# Side-chain changes in a minibinder against an ArsR family regulator

The binder covers two neighbouring surfaces of an ArsR family transcriptional regulator from Thermoproteota: a helical face bearing lysine and arginine side chains, and a pair of strands joined by a glycine-containing loop. The binder has 70 residues and meets these surfaces with two helices and their connecting loop. All structures and outcomes here are model predictions, untested by experiment.

Target sequence: MYVAGEEFIEKVASALASLTRLRILGLIFKEDVGIEDLAEKLNQSKANISTHVRRLEEANIVRAVYMPGHRGIKKLAKPMVKEIKILLSELAEEVEERMREAPLPPEENIQE

Starting design: SERDRAYDAAEEAVYKQINAILRRRARELGLEPGELEWEDFSPEDQEKIIALKDALDDAAEELVEEAEQQ

A model of the two together, with the target as the first chain:
Amino acid sequence: MYVAGEEFIEKVASALASLTRLRILGLIFKEDVGIEDLAEKLNQSKANISTHVRRLEEANIVRAVYMPGHRGIKKLAKPMVKEIKILLSELAEEVEERMREAPLPPEENIQE
Amino acid sequence: SERDRAYDAAEEAVYKQINAILRRRARELGLEPGELEWEDFSPEDQEKIIALKDALDDAAEELVEEAEQQ
């Protein structure tokens, strides 16, 4: 998957910036697992896993697959891509327009 | 935990609605519910099942956000 532009790069980078989500990715490449199995394997709540999987789906890194299961229809997360290529140099092509259209706010306090 | 119980309650409610769709569709096709494949559902039923699963994901995200605001 080729990733270019401020918005898409930020979305993909943010989705990958979680050890839990990286481990989810590792597990779904190895086997067909759903939310309940992921929660058990990672010692996380089902709500946390569901939210993590949604972050990956929103970034187009995983896709939902639906199949019959013991409790009706089961939702699985499947990997969409094996490799992500981030195209940084293309940021130069739009940066001045972006700065003009959506100036960054003053530096935020992350210690508060 | 209370968060796990809230998620499980939402999951159960969604599960009941999905099972109603499965049973109705199985009857329409003359199959047992366990014989259905995803492709046996109409696009309309597939969209409804997806919407129900999305609603559960919405509930999960809301529970996580509430905990992070504490």

Changes always refer to the binder, and target residues are marked as such.

## 1. D58A

D58A is predicted to hurt binding relative to the starting design. In helix 2, D58 forms a salt bridge with target R54. Alanine cannot pair with arginine, which probably explains the loss, although the variant's placement is too uncertain to describe new contacts. D58 stays.

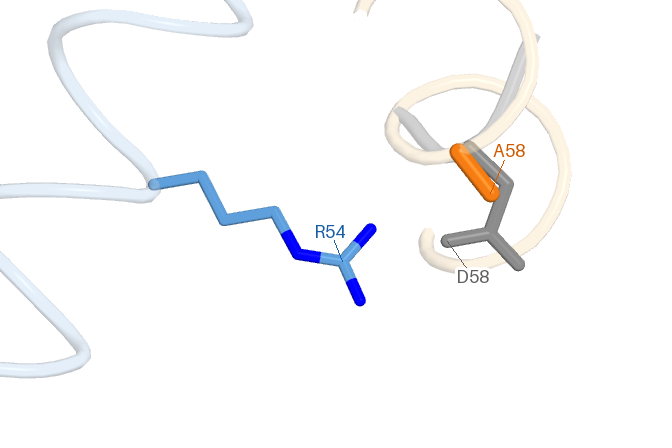
D58A beside target R54, with the old side chain gray, the new one orange and target residues blue, as in all close-ups. Dashes in these pictures mark polar contacts in a single prediction; the description keeps to bonds found in a majority of the models.

## 2. I49R/E61R

The I49R/E61R variant is predicted to bind far less strongly than the starting design. Within helix 2, I49 rests against target I73 and E61 pairs with target R54. The variant has no reliable bound model. Charge at a hydrophobic contact and repulsion from target R54 are both plausible causes, and neither change is kept.

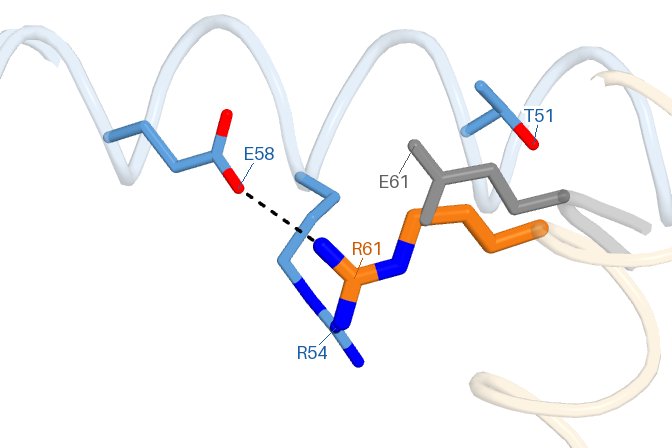
E61R with target T51, R54 and E58.

## 3. E11R/L22T

Set against the starting design, E11R/L22T is expected to bind much more weakly. Both positions lie in helix 1, where E11 forms a salt bridge with target K46 and L22 touches target G72 and I73. No dependable docked arrangement emerges. Charge reversal may repel the lysine, and threonine may be too short to reach the loop, but their effects cannot be separated. Both are dropped.

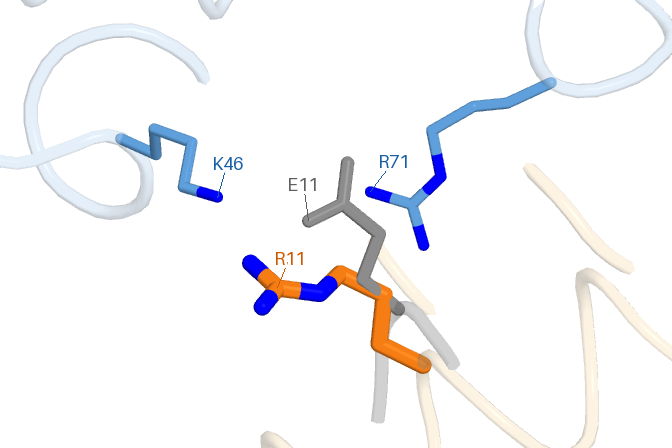
E11R near target K46 and R71, with the variant superposed on the earlier design's pose.

## 4. D57K

With D57K, the modelled complex seems far more loosely bound. D57, in helix 2, hydrogen-bonds to target S50 and pairs with target K75, while lying near the like-charged target E57. The variant cannot be placed with confidence. Any attraction between lysine and that glutamate is apparently outweighed by losing the aspartate's partners and facing target K75. D57 stays.

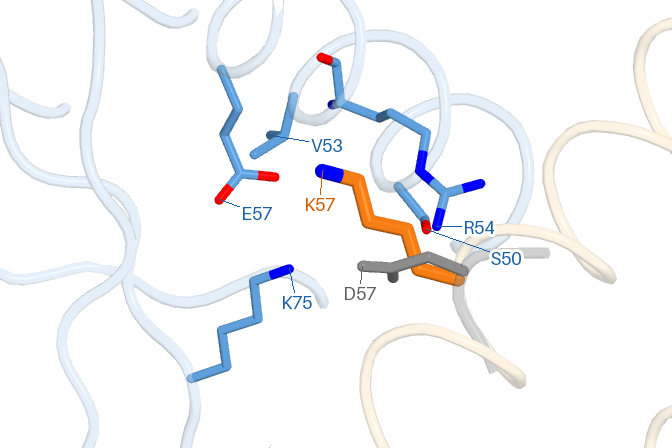
D57K among target S50, R54, E57 and K75, with the variant superposed on the earlier design's pose.

## 5. N19L/F41D

For N19L/F41D, the predicted outcome is a large loss of affinity. N19 in helix 1 only grazes target R71 and G72, whereas F41 in the binder's loop lies against target I73. The new contacts are unresolved. Replacing that ring with a charged group is the likelier cause, though it is not tested alone. The starting design is retained.

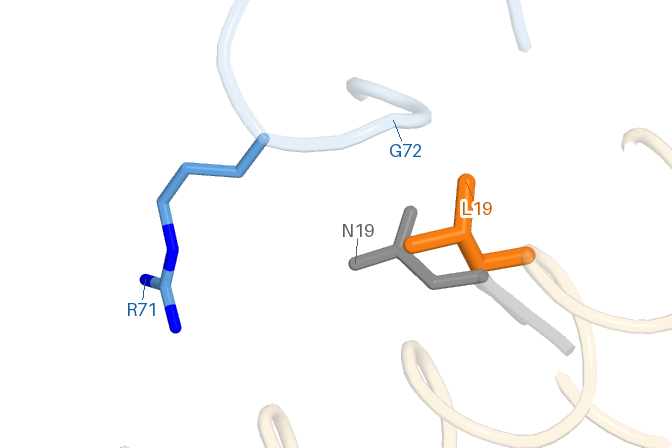
N19L beside target R71 and G72.

## 6. L22Q

L22Q is predicted to help binding. Leucine offers only nonpolar contact with target G72 and I73. Glutamine still touches target G72 and adds hydrogen bonds to the backbone of target G69 and G72, suggesting that an amide suits this exposed loop. Binder Y15 now meets target G72 and binder F41 meets target P68, while binder E12 loses its salt bridge with target R71. The variant becomes the best design so far.

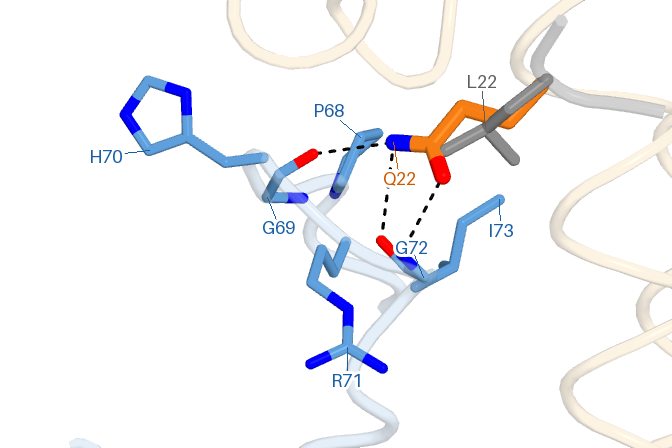
L22Q against the target segment from P68 to I73.

## 7. I49P

The I49P variant is predicted to bind far less strongly than the best design so far. No trustworthy bound structure is obtained. Proline removes the isoleucine that contacts target I73 and, lacking a backbone NH, may also distort helix 2. I49 stays.

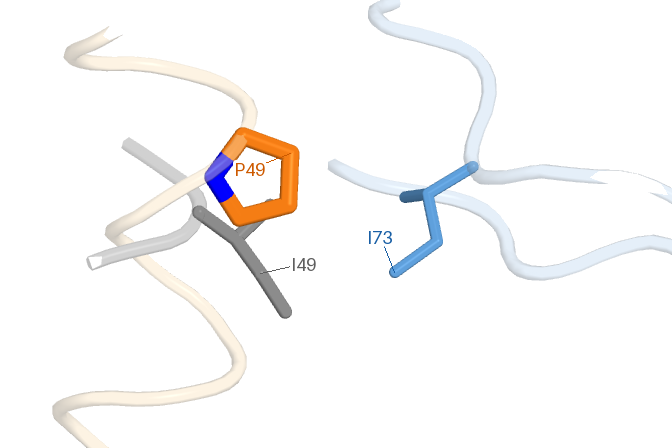
I49P near target I73, with the variant superposed on the earlier design's pose.

## 8. R3M/E12A/Q22W

Compared with the best design so far, R3M/E12A/Q22W is expected to bind more weakly. All are helix 1 changes. M3 keeps the arginine's contact with target A47, and A12, replacing a glutamate with no stable partner, just brushes target R71. W22 packs against target P68 and I73 but gives up the glutamine's backbone hydrogen bonds. That exchange may account for the loss, though it is not isolated. None is kept.

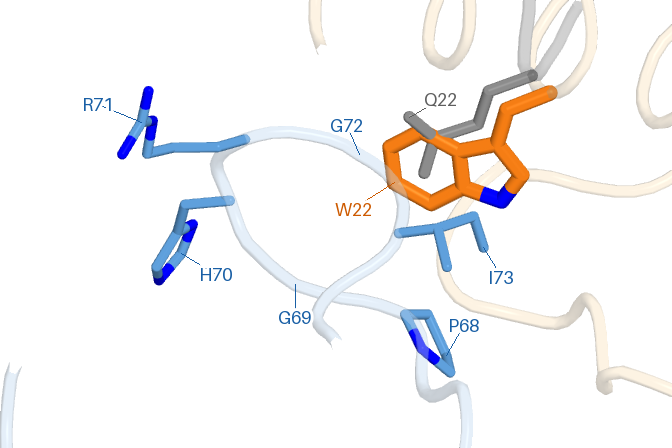
Q22W against the target segment from P68 to I73.

## 9. Y15K

With Y15K, the modelled complex seems about as tightly bound. Y15 in helix 1 hydrogen-bonds to target R71 and lies against it and target G72, whereas lysine makes no lasting contact. Binder R3 leaves target A47, while binder W38 and K53 gain contact with target P68 and K75, respectively. The tyrosine's contacts appear dispensable or compensated here. The L22Q design is retained.

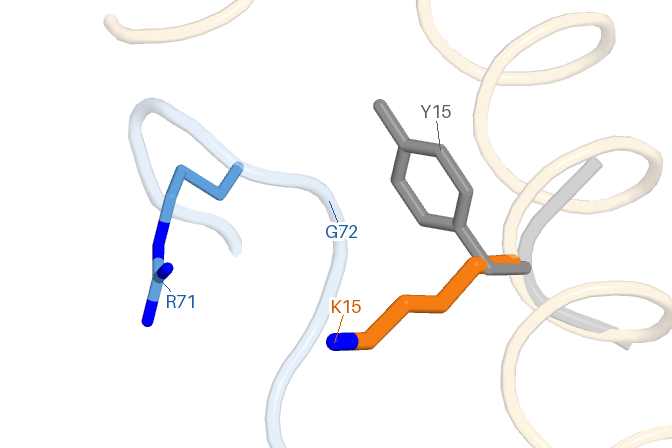
Y15K beside target R71 and G72.

## 10. R3Q/K53F

For R3Q/K53F, the predicted outcome is a large gain of affinity. Q3 keeps the contact with target A47 and adds a hydrogen bond to target S45. In helix 2, K53 touches target Y66 and hydrogen-bonds to the backbone of target I73, whereas F53 spreads across target Y66, I73, K74 and K75. The ring plausibly buries more nonpolar surface, and both changes remove positive charge facing a basic target, so the credit cannot be assigned to either.

Binder D4 and Y15 also gain hydrogen bonds to the target backbone, and binder E11 switches from target K46 to R71. Both changes are carried forward.

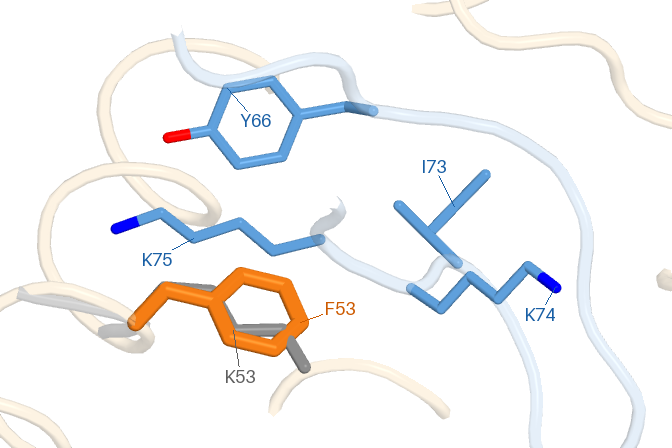
K53F with target Y66, I73, K74 and K75.

## 11. Y7R

Y7R is predicted to hurt binding severely. Y7 in helix 1 lies against target K46 and A47, but arginine makes no stable contact. The binder shifts, and its Q3 and D4 lose their hold on target S45 to A47. The ring probably anchors this end of the helix, where a positive charge near target K46 is a poor substitute. Y7 stays.

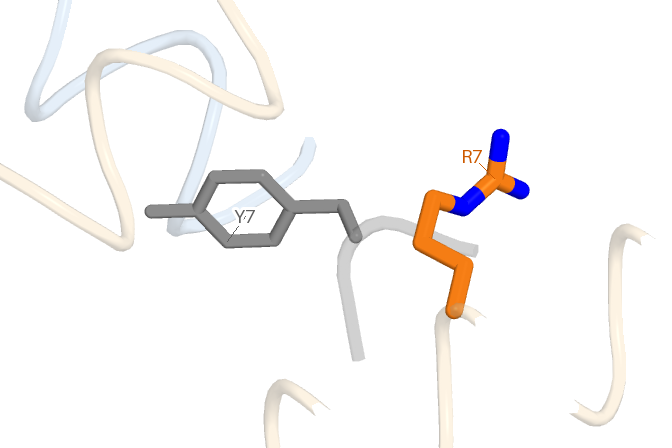
Y7R, with the old binder superposed on the new pose and no target residue close enough to draw.

## 12. F53S/D54I

The F53S/D54I variant is predicted to bind less strongly than the best design so far. Serine retains only target Y66 from the patch that F53 covers. Next to it in helix 2, D54 makes a backbone hydrogen bond with target R54, which I54 scarcely reaches. Either loss could contribute, and both changes are dropped.

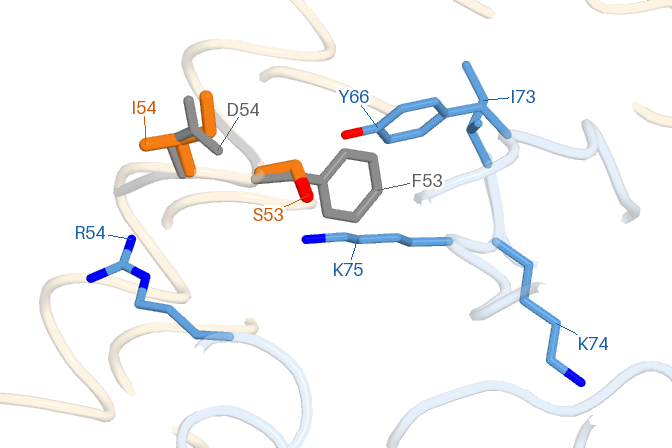
F53S/D54I with target R54, Y66, I73, K74 and K75.

## 13. Q3Y/D58L

Relative to the best design so far, Q3Y/D58L is expected to bind more weakly. Neither new side chain holds a steady contact, so the links from Q3 to target S45 and A47 and from D58 to target R54 disappear. The result agrees with D58A in suggesting that the salt bridge matters, although Q3Y may contribute. Neither is kept.

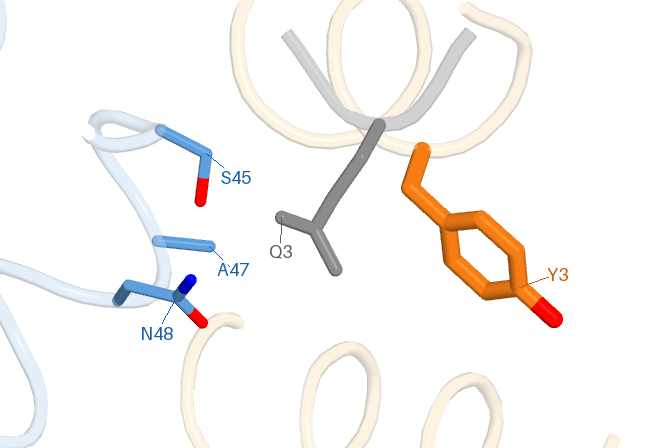
Q3Y near target S45, A47 and N48.

## 14. Y15F/F53M/V64S

With Y15F/F53M/V64S, the modelled complex seems more loosely bound. F15 touches target G72 and I73 but lacks the tyrosine's hydrogen bond to the target I73 backbone. M53 keeps target Y66 and I73 without reaching K74 or K75. Late in helix 2, S64 trades the valine's packing against target A47 and N48 for a hydrogen bond to N48. Reduced packing at 53 and 64 is a plausible cause, and all are dropped.

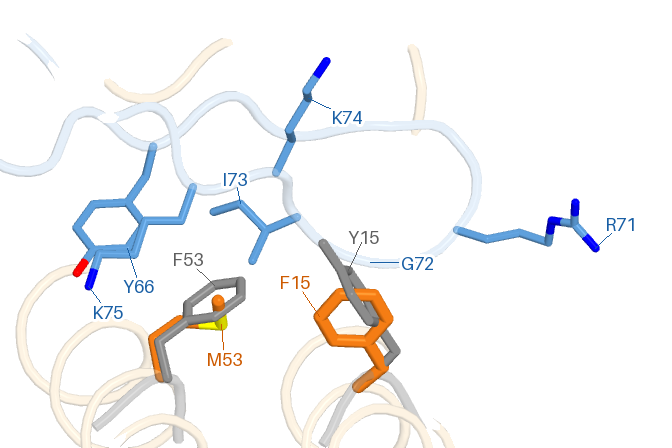
Y15F/F53M with target Y66 and R71 to K75.

## 15. N19R/D58K/E61F

For N19R/D58K/E61F, the predicted outcome is a loss of affinity. R19 makes closer contact with target R71 than asparagine does, but brings like charges together. K58 forfeits the salt bridge to target R54. E61 in this design pairs with target R54 and R55, whereas F61 only skims target T51. Poorer charge complementarity is the likely explanation, and none is kept.

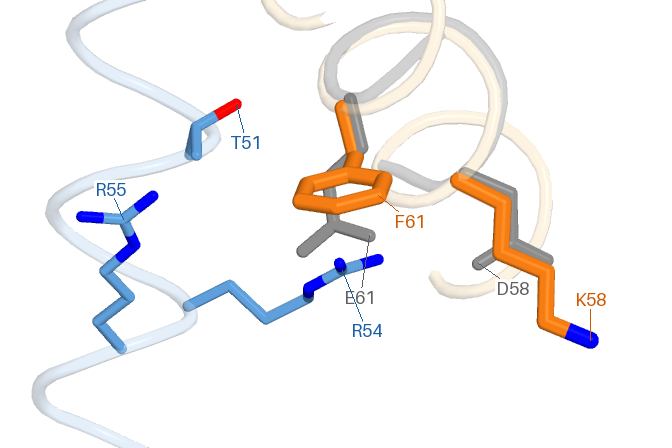
D58K/E61F with target T51, R54 and R55.

## 16. Y15K/I18L/A59R

Y15K/I18L/A59R is predicted to help binding. K15 gives up the tyrosine's contacts with target R71 and I73. L18 in helix 1 grazes target I73 as isoleucine does, and position 59 in helix 2 has no steady contact before or after. Elsewhere, binder E11 returns to target K46, Q22 moves its hydrogen bond from the target I73 backbone to that of G69, and F41 regains target P68.

The new side chains' contacts do not explain the gain, and Y15K alone is about neutral in the earlier background. All are carried forward.

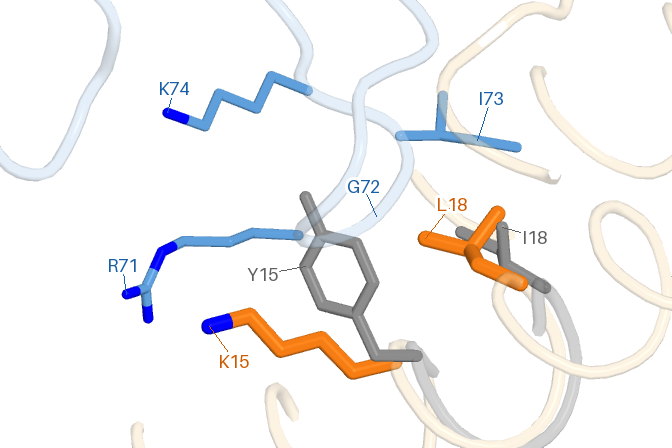
Y15K/I18L with target R71, G72, I73 and K74.

## What the predictions favor

The best design overall carries R3Q/Y15K/I18L/L22Q/K53F/A59R. It has a confidently modelled interface and is predicted to bind far more strongly than the starting design.

Final design: SEQDRAYDAAEEAVKKQLNAIQRRRARELGLEPGELEWEDFSPEDQEKIIALFDALDDRAEELVEEAEQQ

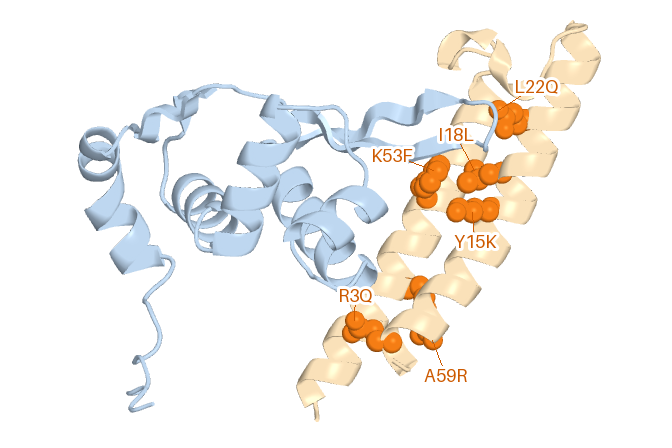
The final complex, with the target pale blue, the binder pale orange and side chains that differ from the start as orange spheres.

On the target's helical face, the predictions favor acidic binder residues opposite basic ones: D8 and E11 at target K46, D58 and E61 at target R54, and D57 at target K75 and S50. They also favor an aromatic Y7 against target K46 and A47, with Q3, A60 and V64 completing the cover around target A47.

On the strands, they favor nonpolar packing over target Y66 and I73, supplied by binder W38, F41, I49, I50 and especially the broad reach of F53, although that residue is never changed alone. At the target loop, they favor a side chain that can hydrogen-bond to backbone, as binder Q22 does. Binder position 15 needs no direct contact.

The changes to avoid, according to these models, are removing or reversing the acidic charges that form these salt bridges, putting charge at binder positions 7, 41 or 49, shrinking F53, and placing proline at position 49 in helix 2.